# Side-chain replacements in a minibinder against a hemerythrin domain-containing protein

The site on this hemerythrin domain-containing protein from Pseudomonadota poses a mixed chemical problem. Its largely helical surface sets hydrophobic side chains beside charged ones, with stretches of glycine, alanine and proline that offer little to grip. A binder has to cover nonpolar surface while accommodating the charges and backbone groups around it.

Target sequence: MSNSPNDVSRRAAFASLGLVGAAAALTLPGCAKSKEDKEKTPEVSATEDLMREHGVLRRLLIVYRETAAVIRREPKTFDLAALASAADLFRTFGESYHEKGLEEAHVFPMVLKAGGPAAGLIDTLIAQHGRGRQINDYVIARTKAPSLGDGEPVAAALESFARMYEAHAALEDTVVFQAWKAAIGDKGLAEWSEKFEDIEHDTFKGDGFDLALQQVGAIEQRLGLADLSRYTAPPPAA

Starting design, a helical minibinder of 74 residues: MAKYNPEEHKSLPLDELKEYAALFQRAREEEGLTDRADIVAYIKEHSGLSDEAVERIARVRQAAIDQWEEEQAQ

A model of the two together, with the target as the first chain:
């Protein structure tokens, strides 16, 4: 019902758009060319929104794996507070918002109802959300002490968490979210795209994705993990 | 009818869910079953799970669907 092109343009496009209009004034002849500008920027679809949020979470999984390695190599000097920040972001953006507020509340029940091959994954995904919360409770509790002492249990937990969620999110992206999109149809996707935007703004009082990006970026900078080139694979053996 | 309990869903044993999911997919894809009662009967017949475990998983899944449908009707 709401006029989504205008709403989306106001929220997303203000950051980028006014310049294009000015550039168009430089051109050409005339009067006729276009009126283009009904800025009809499409809304981010609900499935695109779910999947880009997984991008934030995958960056946190990289932080977890890298932190596990640092705990083992430099247990007395690794950045315990940065780990706490990463776990908190998983708790708030990942668990409370993405998993509980979107997936469990709205996506998973529809996929279960549709009953196709993706429905067979749902119970396991839900149980993995429970295990993820359990592991993150453990990690958060361990970061409240002045040091980890023996860091190996935390390092192992971080690796197991990352391994589980890598498979979890990949199957959500490629199987579950695609089944959901098919089950709700084009009209349903448009409606849920607006509803997800409302949930996000109610939850974060703003653009939750942009806030999460800023937070994960800050954690990466603090840990020296922001430079993409550090992950370049070595050349294969000669 | 039965109220959906997300914490009960999250507590279901992972080894049971693995077997249930495999048989659910087989019932749908290989046997062509679409009715819930037929699928549950198939799973009971072919799994090592107790009847009670199969029924619990089936009930929890249906409760999630029922609650979501009730919410959409409002």
């Amino acid at each position: 019902m709401s006029n989504s092109p205008n709403d989306v343009s106001r929220r997303a496009a203000f950051a980028s758009l006014g310049l294009v209009g000015a550039a168009a004034a430089l051109t050409l002849p005339g009067c006729a060319k276009s009126k283009e500008d009904k800025e009809k920027t499409p809304e981010v679809s609900a499935t695109e929104d779910l999947m880009r949020e997984h991008g934030v979470l995958r960056r946190l999984l990289i932080v977890y794996r890298e932190t596990a390695a640092v705990i083992r190599r430099e247990p007395k000097t690794f950045d315990l507070a940065a780990l706490a920040s990463a776990a908190d972001l998983f708790r708030t953006f990942g668990e409370s918002y993405h998993e509980k507020g979107l997936e469990e509340a709205h996506v998973f029940p529809m996929v279960l109802k549709a009953g196709g091959p993706a429905a067979g994954l749902i119970d396991t995904l839900i149980a993995q959300h429970g295990r993820g919360r359990q592991i993150n409770d453990y990690v958060i509790a361990r970061t409240k002490a002045p040091s980890l002492g023996d860091g190996e249990p935390v390092a192992a937990a971080l690796e197991s968490f990352a391994r589980m969620y890598e498979a979890h999110a990949a199957l959500e992206d490629t199987v579950v979210f695609q089944a959901w999109k098919a089950a709700i149809g084009d009209k349903g996707l448009a409606e849920w795209s607006e509803k997800f935007e409302d949930i996000e703004h109610d939850t974060f009082k703003g653009d939750g994705f942009d806030l999460a990006l800023q937070q994960v970026g800050a954690i990466e900078q603090r840990l020296g993990l922001a430079d993409l080139s550090r992950y370049t694979a070595p050349p294969p053996a000669a | 009818m039965a109220k959906y309990n997300p914490e009960e869903h999250k507590s279901l044993p992972l080894d049971e869910l693995k077997e249930y999911a495999a048989l659910f997919q087989r019932a749908r894809e290989e046997e062509g079953l679409t009715d819930r009662a037929d699928i549950v009967a198939y799973i009971k017949e072919h799994s090592g799970l107790s009847d009670e475990a199969v029924e619990r998983i089936a009930r929890v899944r249906q409760a999630a669907i029922d609650q979501w449908e009730e919410e959409q009707a409002q």

All structures and binding effects here come from computation, not from measurement. Each candidate makes one replacement in the running best and is compared with it.

## E29N

The binder's E29, in helix 2, only grazes the target's P117. With asparagine there, computed binding is essentially unchanged, and the starting design remains the running best. N29 has no lasting contact, while the binder's Q25 gains a hydrogen bond to the backbone of target G116. Position 29 seems peripheral.

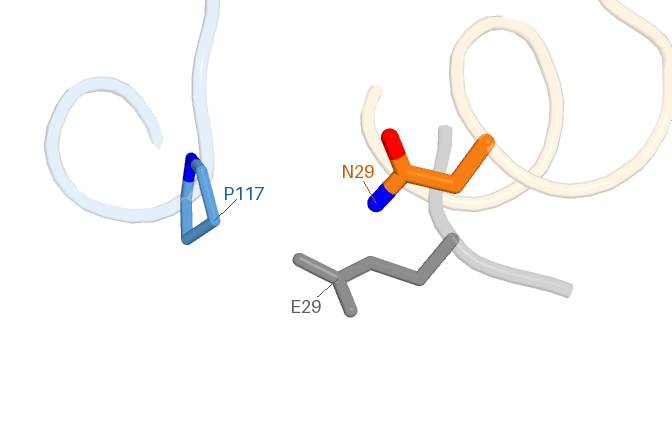
E29N beside P117, with the old side chain in gray, the new one in orange and target residues in blue. Here and below, any dashes link polar atoms that lie close in one sampled model; the description keeps to bonds found in a majority of the models.

## R61Y

In binder helix 4, R61 lies against the target's L112 and D123, forms a salt bridge with D123 and hydrogen-bonds to the backbone of A119. Tyrosine is predicted to impair binding severely and is dropped. No reliable binding arrangement emerges, plausibly because a neutral ring cannot reproduce arginine's paired polar interactions.

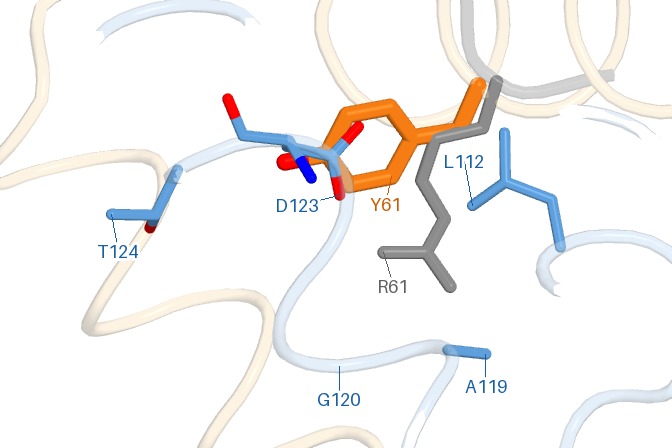
R61Y laid onto the earlier pose, near target L112, A119 and D123.

## L17M

The binder's L17, in helix 2, rests against target D123. Methionine is expected to enhance affinity, and this candidate becomes the running best. M17 touches the same aspartate, while the binder's H9 loses its close packing there but keeps its hydrogen bond. An unbranched, flexible chain may fit better, though the contacts alone do not explain the gain.

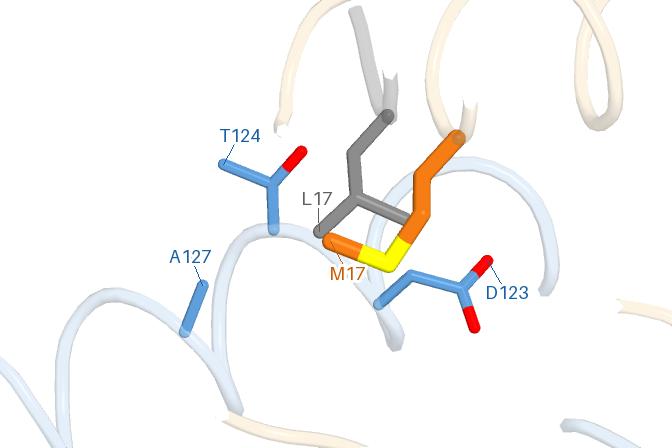
L17M with target D123, T124 and A127.

## R61L

Leucine replaces the binder arginine that touches the target's L112, bonds to the A119 backbone and pairs with D123. Computed binding goes down sharply, so R61 stays. The variant's placement is uncertain. Leucine could suit L112, but it offers nothing to either polar partner, which probably accounts for the loss.

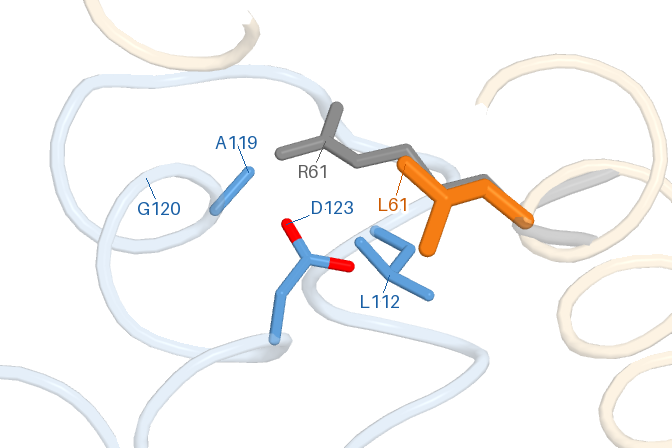
R61L overlaid on the earlier pose, with target L112, A119 and D123.

## H9F

H9, in binder helix 1, hydrogen-bonds to target D123 and leans on I126. Phenylalanine is predicted to destabilize the complex greatly and is set aside. The model cannot place this binder with confidence. A likely cause is that the new ring, although still aromatic, has no hydrogen-bond donor for the aspartate.

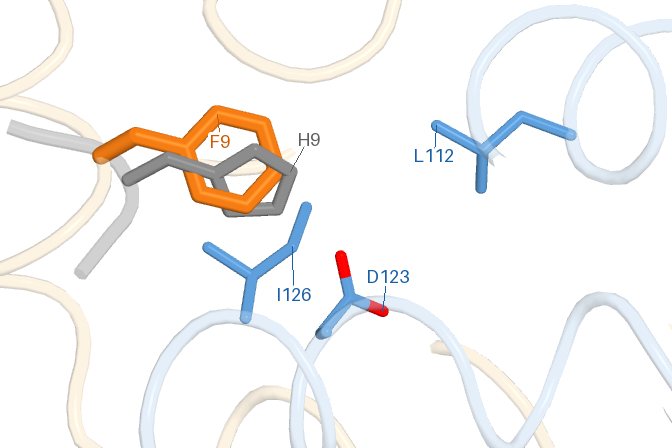
H9F superimposed on the earlier pose, near target L112, D123 and I126.

## Q25N

From helix 2, the binder's Q25 hydrogen-bonds to the backbone of target G116 and touches P117. With asparagine, the modelled interaction gets much weaker, and glutamine is retained. N25 merely brushes G116, P117 and G120. The binder's F24 also loses target G115, although R61 packs closer to D123. One methylene shorter, the amide apparently cannot reach the loop properly.

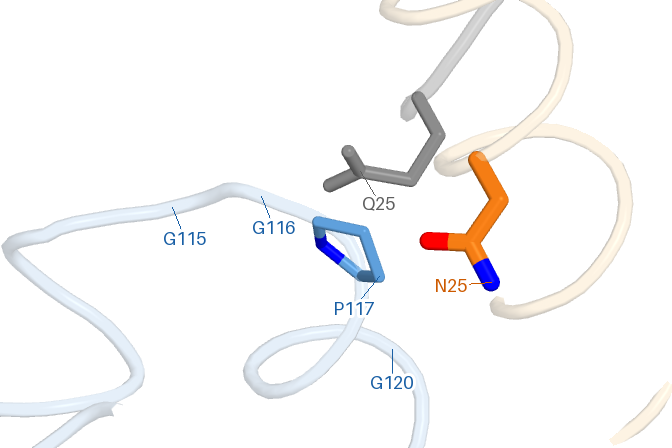
Q25N with target G115, G116, P117 and G120.

## Q72A

The binder's Q72, near the end of helix 4, sits against target W192. Alanine is expected to reduce affinity substantially, leaving the running best as it is. No dependable pose is found. Glutamine may secure this end of the helix against the indole, though the contact seems modest for so large an effect.

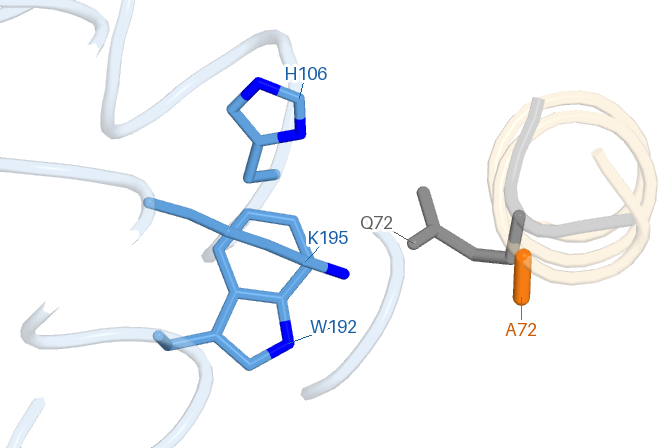
Q72A near target H106, W192 and K195.

## R61K

This candidate puts lysine in place of the binder's R61, the partner of target L112, A119 and D123. The replacement is predicted to impair binding heavily and is not kept. K61 preserves the D123 salt bridge but loses the other contacts, and the binder shifts. Its A21, F24 and R28 lose contacts with target G120, G115 and A114, respectively. Its Y4 meets target P109, while P6 and E7 approach target E104, bringing like charges together.

Charge alone appears insufficient. Tyrosine, leucine and lysine all lack the guanidinium group that can engage a carboxylate and a backbone carbonyl at once.

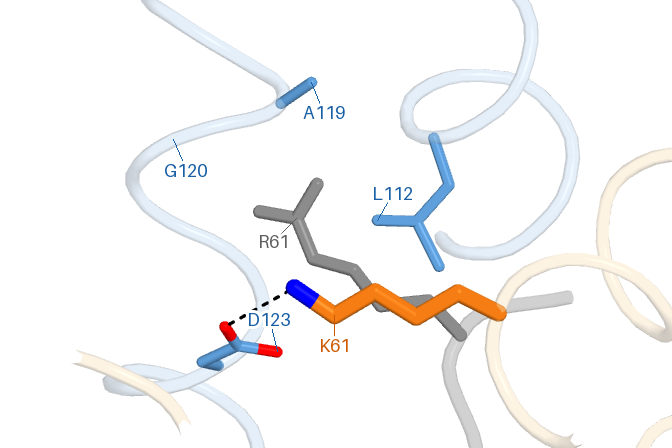
R61K with target L112, A119, G120 and D123.

## K10Q

K10, in binder helix 1, makes a salt bridge with target E104 and lies over I126 and G130. With glutamine, computed binding goes up, and the replacement joins M17 in the running best. Q10 keeps the I126 and G130 contacts without the salt bridge. The contacts give no clear reason for the improvement, but a neutral amide may be cheaper to partly bury than a charged amine.

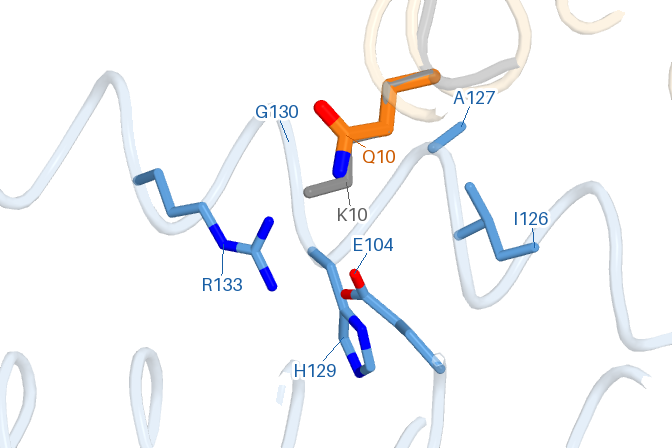
K10Q with target E104, I126 and G130.

## A64M

The binder's A64, in helix 4, makes only glancing contact with target P109 and L112. Methionine is predicted to stabilize the complex and is carried forward with Q10 and M17. M64 reaches the target's E104, F108, P109, L112 and I126. Its long nonpolar chain probably fills a largely hydrophobic hollow that alanine leaves open.

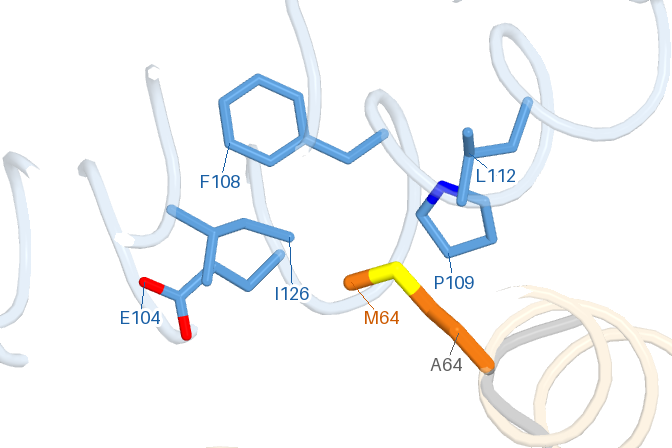
A64M with target E104, F108, P109, L112 and I126, the old binder laid onto the new pose.

## I65R

Next along helix 4, the binder's I65 nestles against target L112 and K113. The modelled interaction becomes far weaker with arginine, so isoleucine stays. R65 loses L112 and brings its positive charge close to K113. The binder's F24, Q25 and R28 also lose contacts around target G115 and P117. A poorer fit, compounded by charge repulsion, is the likely cause.

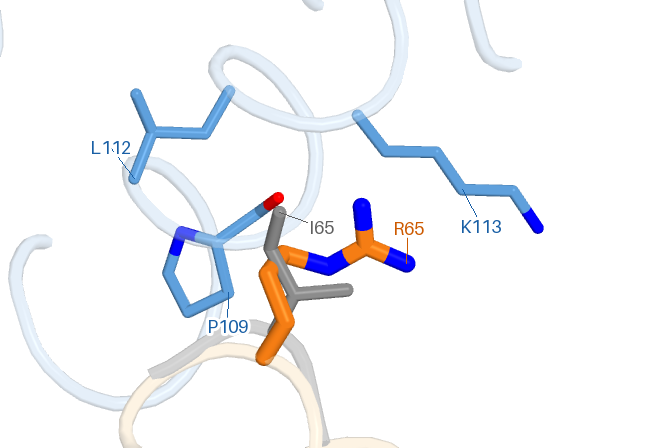
I65R near target P109, L112 and K113.

## F24Y

F24, in binder helix 2, covers target G115. Tyrosine leaves expected affinity about level, and the running best keeps phenylalanine. Y24 only skims the glycine, and its added hydroxyl appears to find no useful partner.

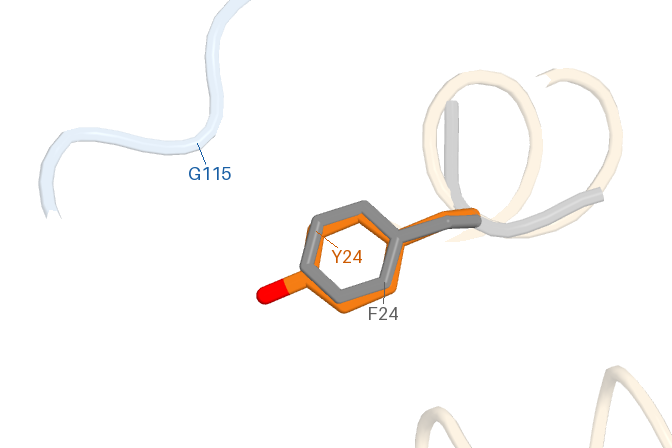
F24Y beside target G115.

## Q74A

The binder's C-terminal Q74 has no persistent contact with the target. Alanine makes no appreciable difference to computed binding and is not adopted. A74 is similarly unengaged, as might be expected of a loose tail. Elsewhere, the binder's Q25 gains a hydrogen bond to the backbone of target G115, without evident benefit.

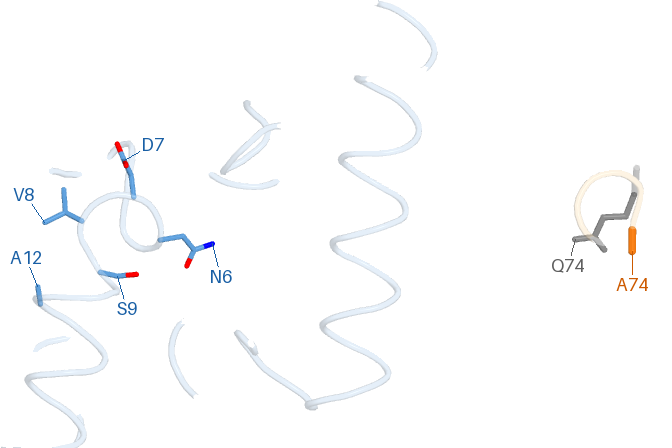
Q74A with target N6, D7, V8, S9 and A12.

## I65F

Phenylalanine takes the place of the binder isoleucine that touches target L112 and K113. A large drop in affinity is expected, and I65 is retained. F65 touches both residues, but the binder moves. Its A21, F24 and Q25 lose target G120, G115 and P117, respectively, while Q25 meets G116 and R28 bonds to the K113 backbone. Both arginine and phenylalanine disturb helix 2's contacts, suggesting that position 65 has little room for a larger side chain.

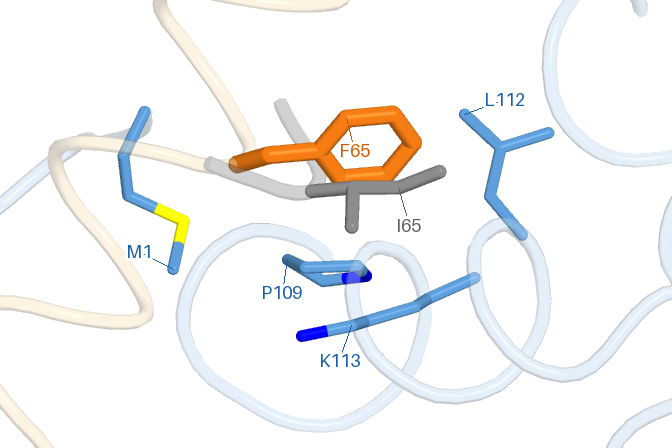
I65F with target P109, L112 and K113.

## Q74M

Methionine replaces the binder's Q74, which holds no stable contact with the target. The modelled interaction stays much the same, as does the running best. M74 finds no steady partner either, so this terminus seems to contribute little.

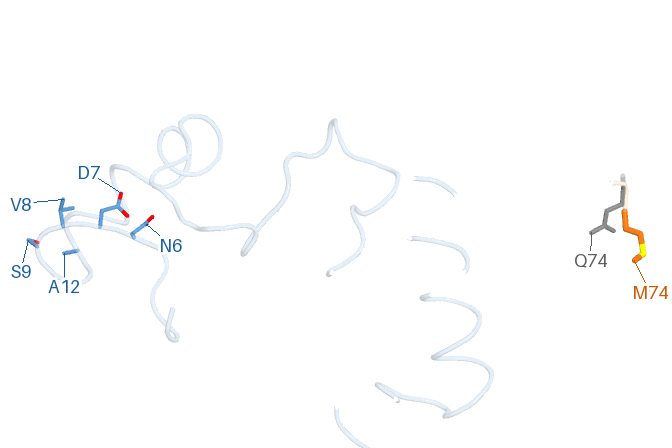
Q74M with target N6, D7, V8, S9 and A12.

## The resulting design

The overall best combines L17M, K10Q and A64M. It is predicted to bind far better than the starting design, and its interface is modelled with confidence.

Final sequence: MAKYNPEEHQSLPLDEMKEYAALFQRAREEEGLTDRADIVAYIKEHSGLSDEAVERIARVRQAMIDQWEEEQAQ

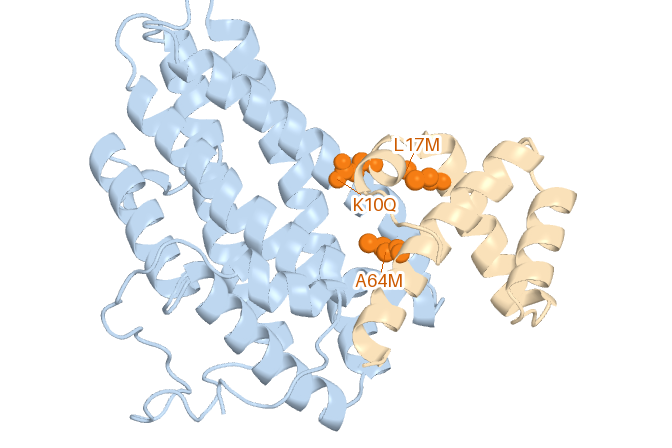
The whole final complex, with the target in pale blue, the binder in pale orange and the changed side chains as orange spheres.

## What this target wants from a binder

The predictions favor specific polar partners around the target's D123: arginine at binder position 61, which also bonds to the A119 backbone, and histidine at 9. Methionine is preferred to leucine at 17, and glutamine to lysine at 10, even at the cost of a salt bridge.

Along binder helix 4, they favor a long, flexible hydrophobe at 64 for the target's F108, P109, L112 and I126, a compact isoleucine at 65, and glutamine at 72 against W192. The binder's W68 and E69 also contact this face, though neither is varied here. In helix 2, glutamine at 25 appears to supply the reach needed for the target's glycine loop, alongside F24 and R28. Positions 24, 29 and 74 tolerate the replacements tried.

The changes to avoid, by these predictions, are exchanging R61 even for lysine, removing the hydrogen-bonding group at 9, shortening 25 or 72, and adding bulk or positive charge at 65.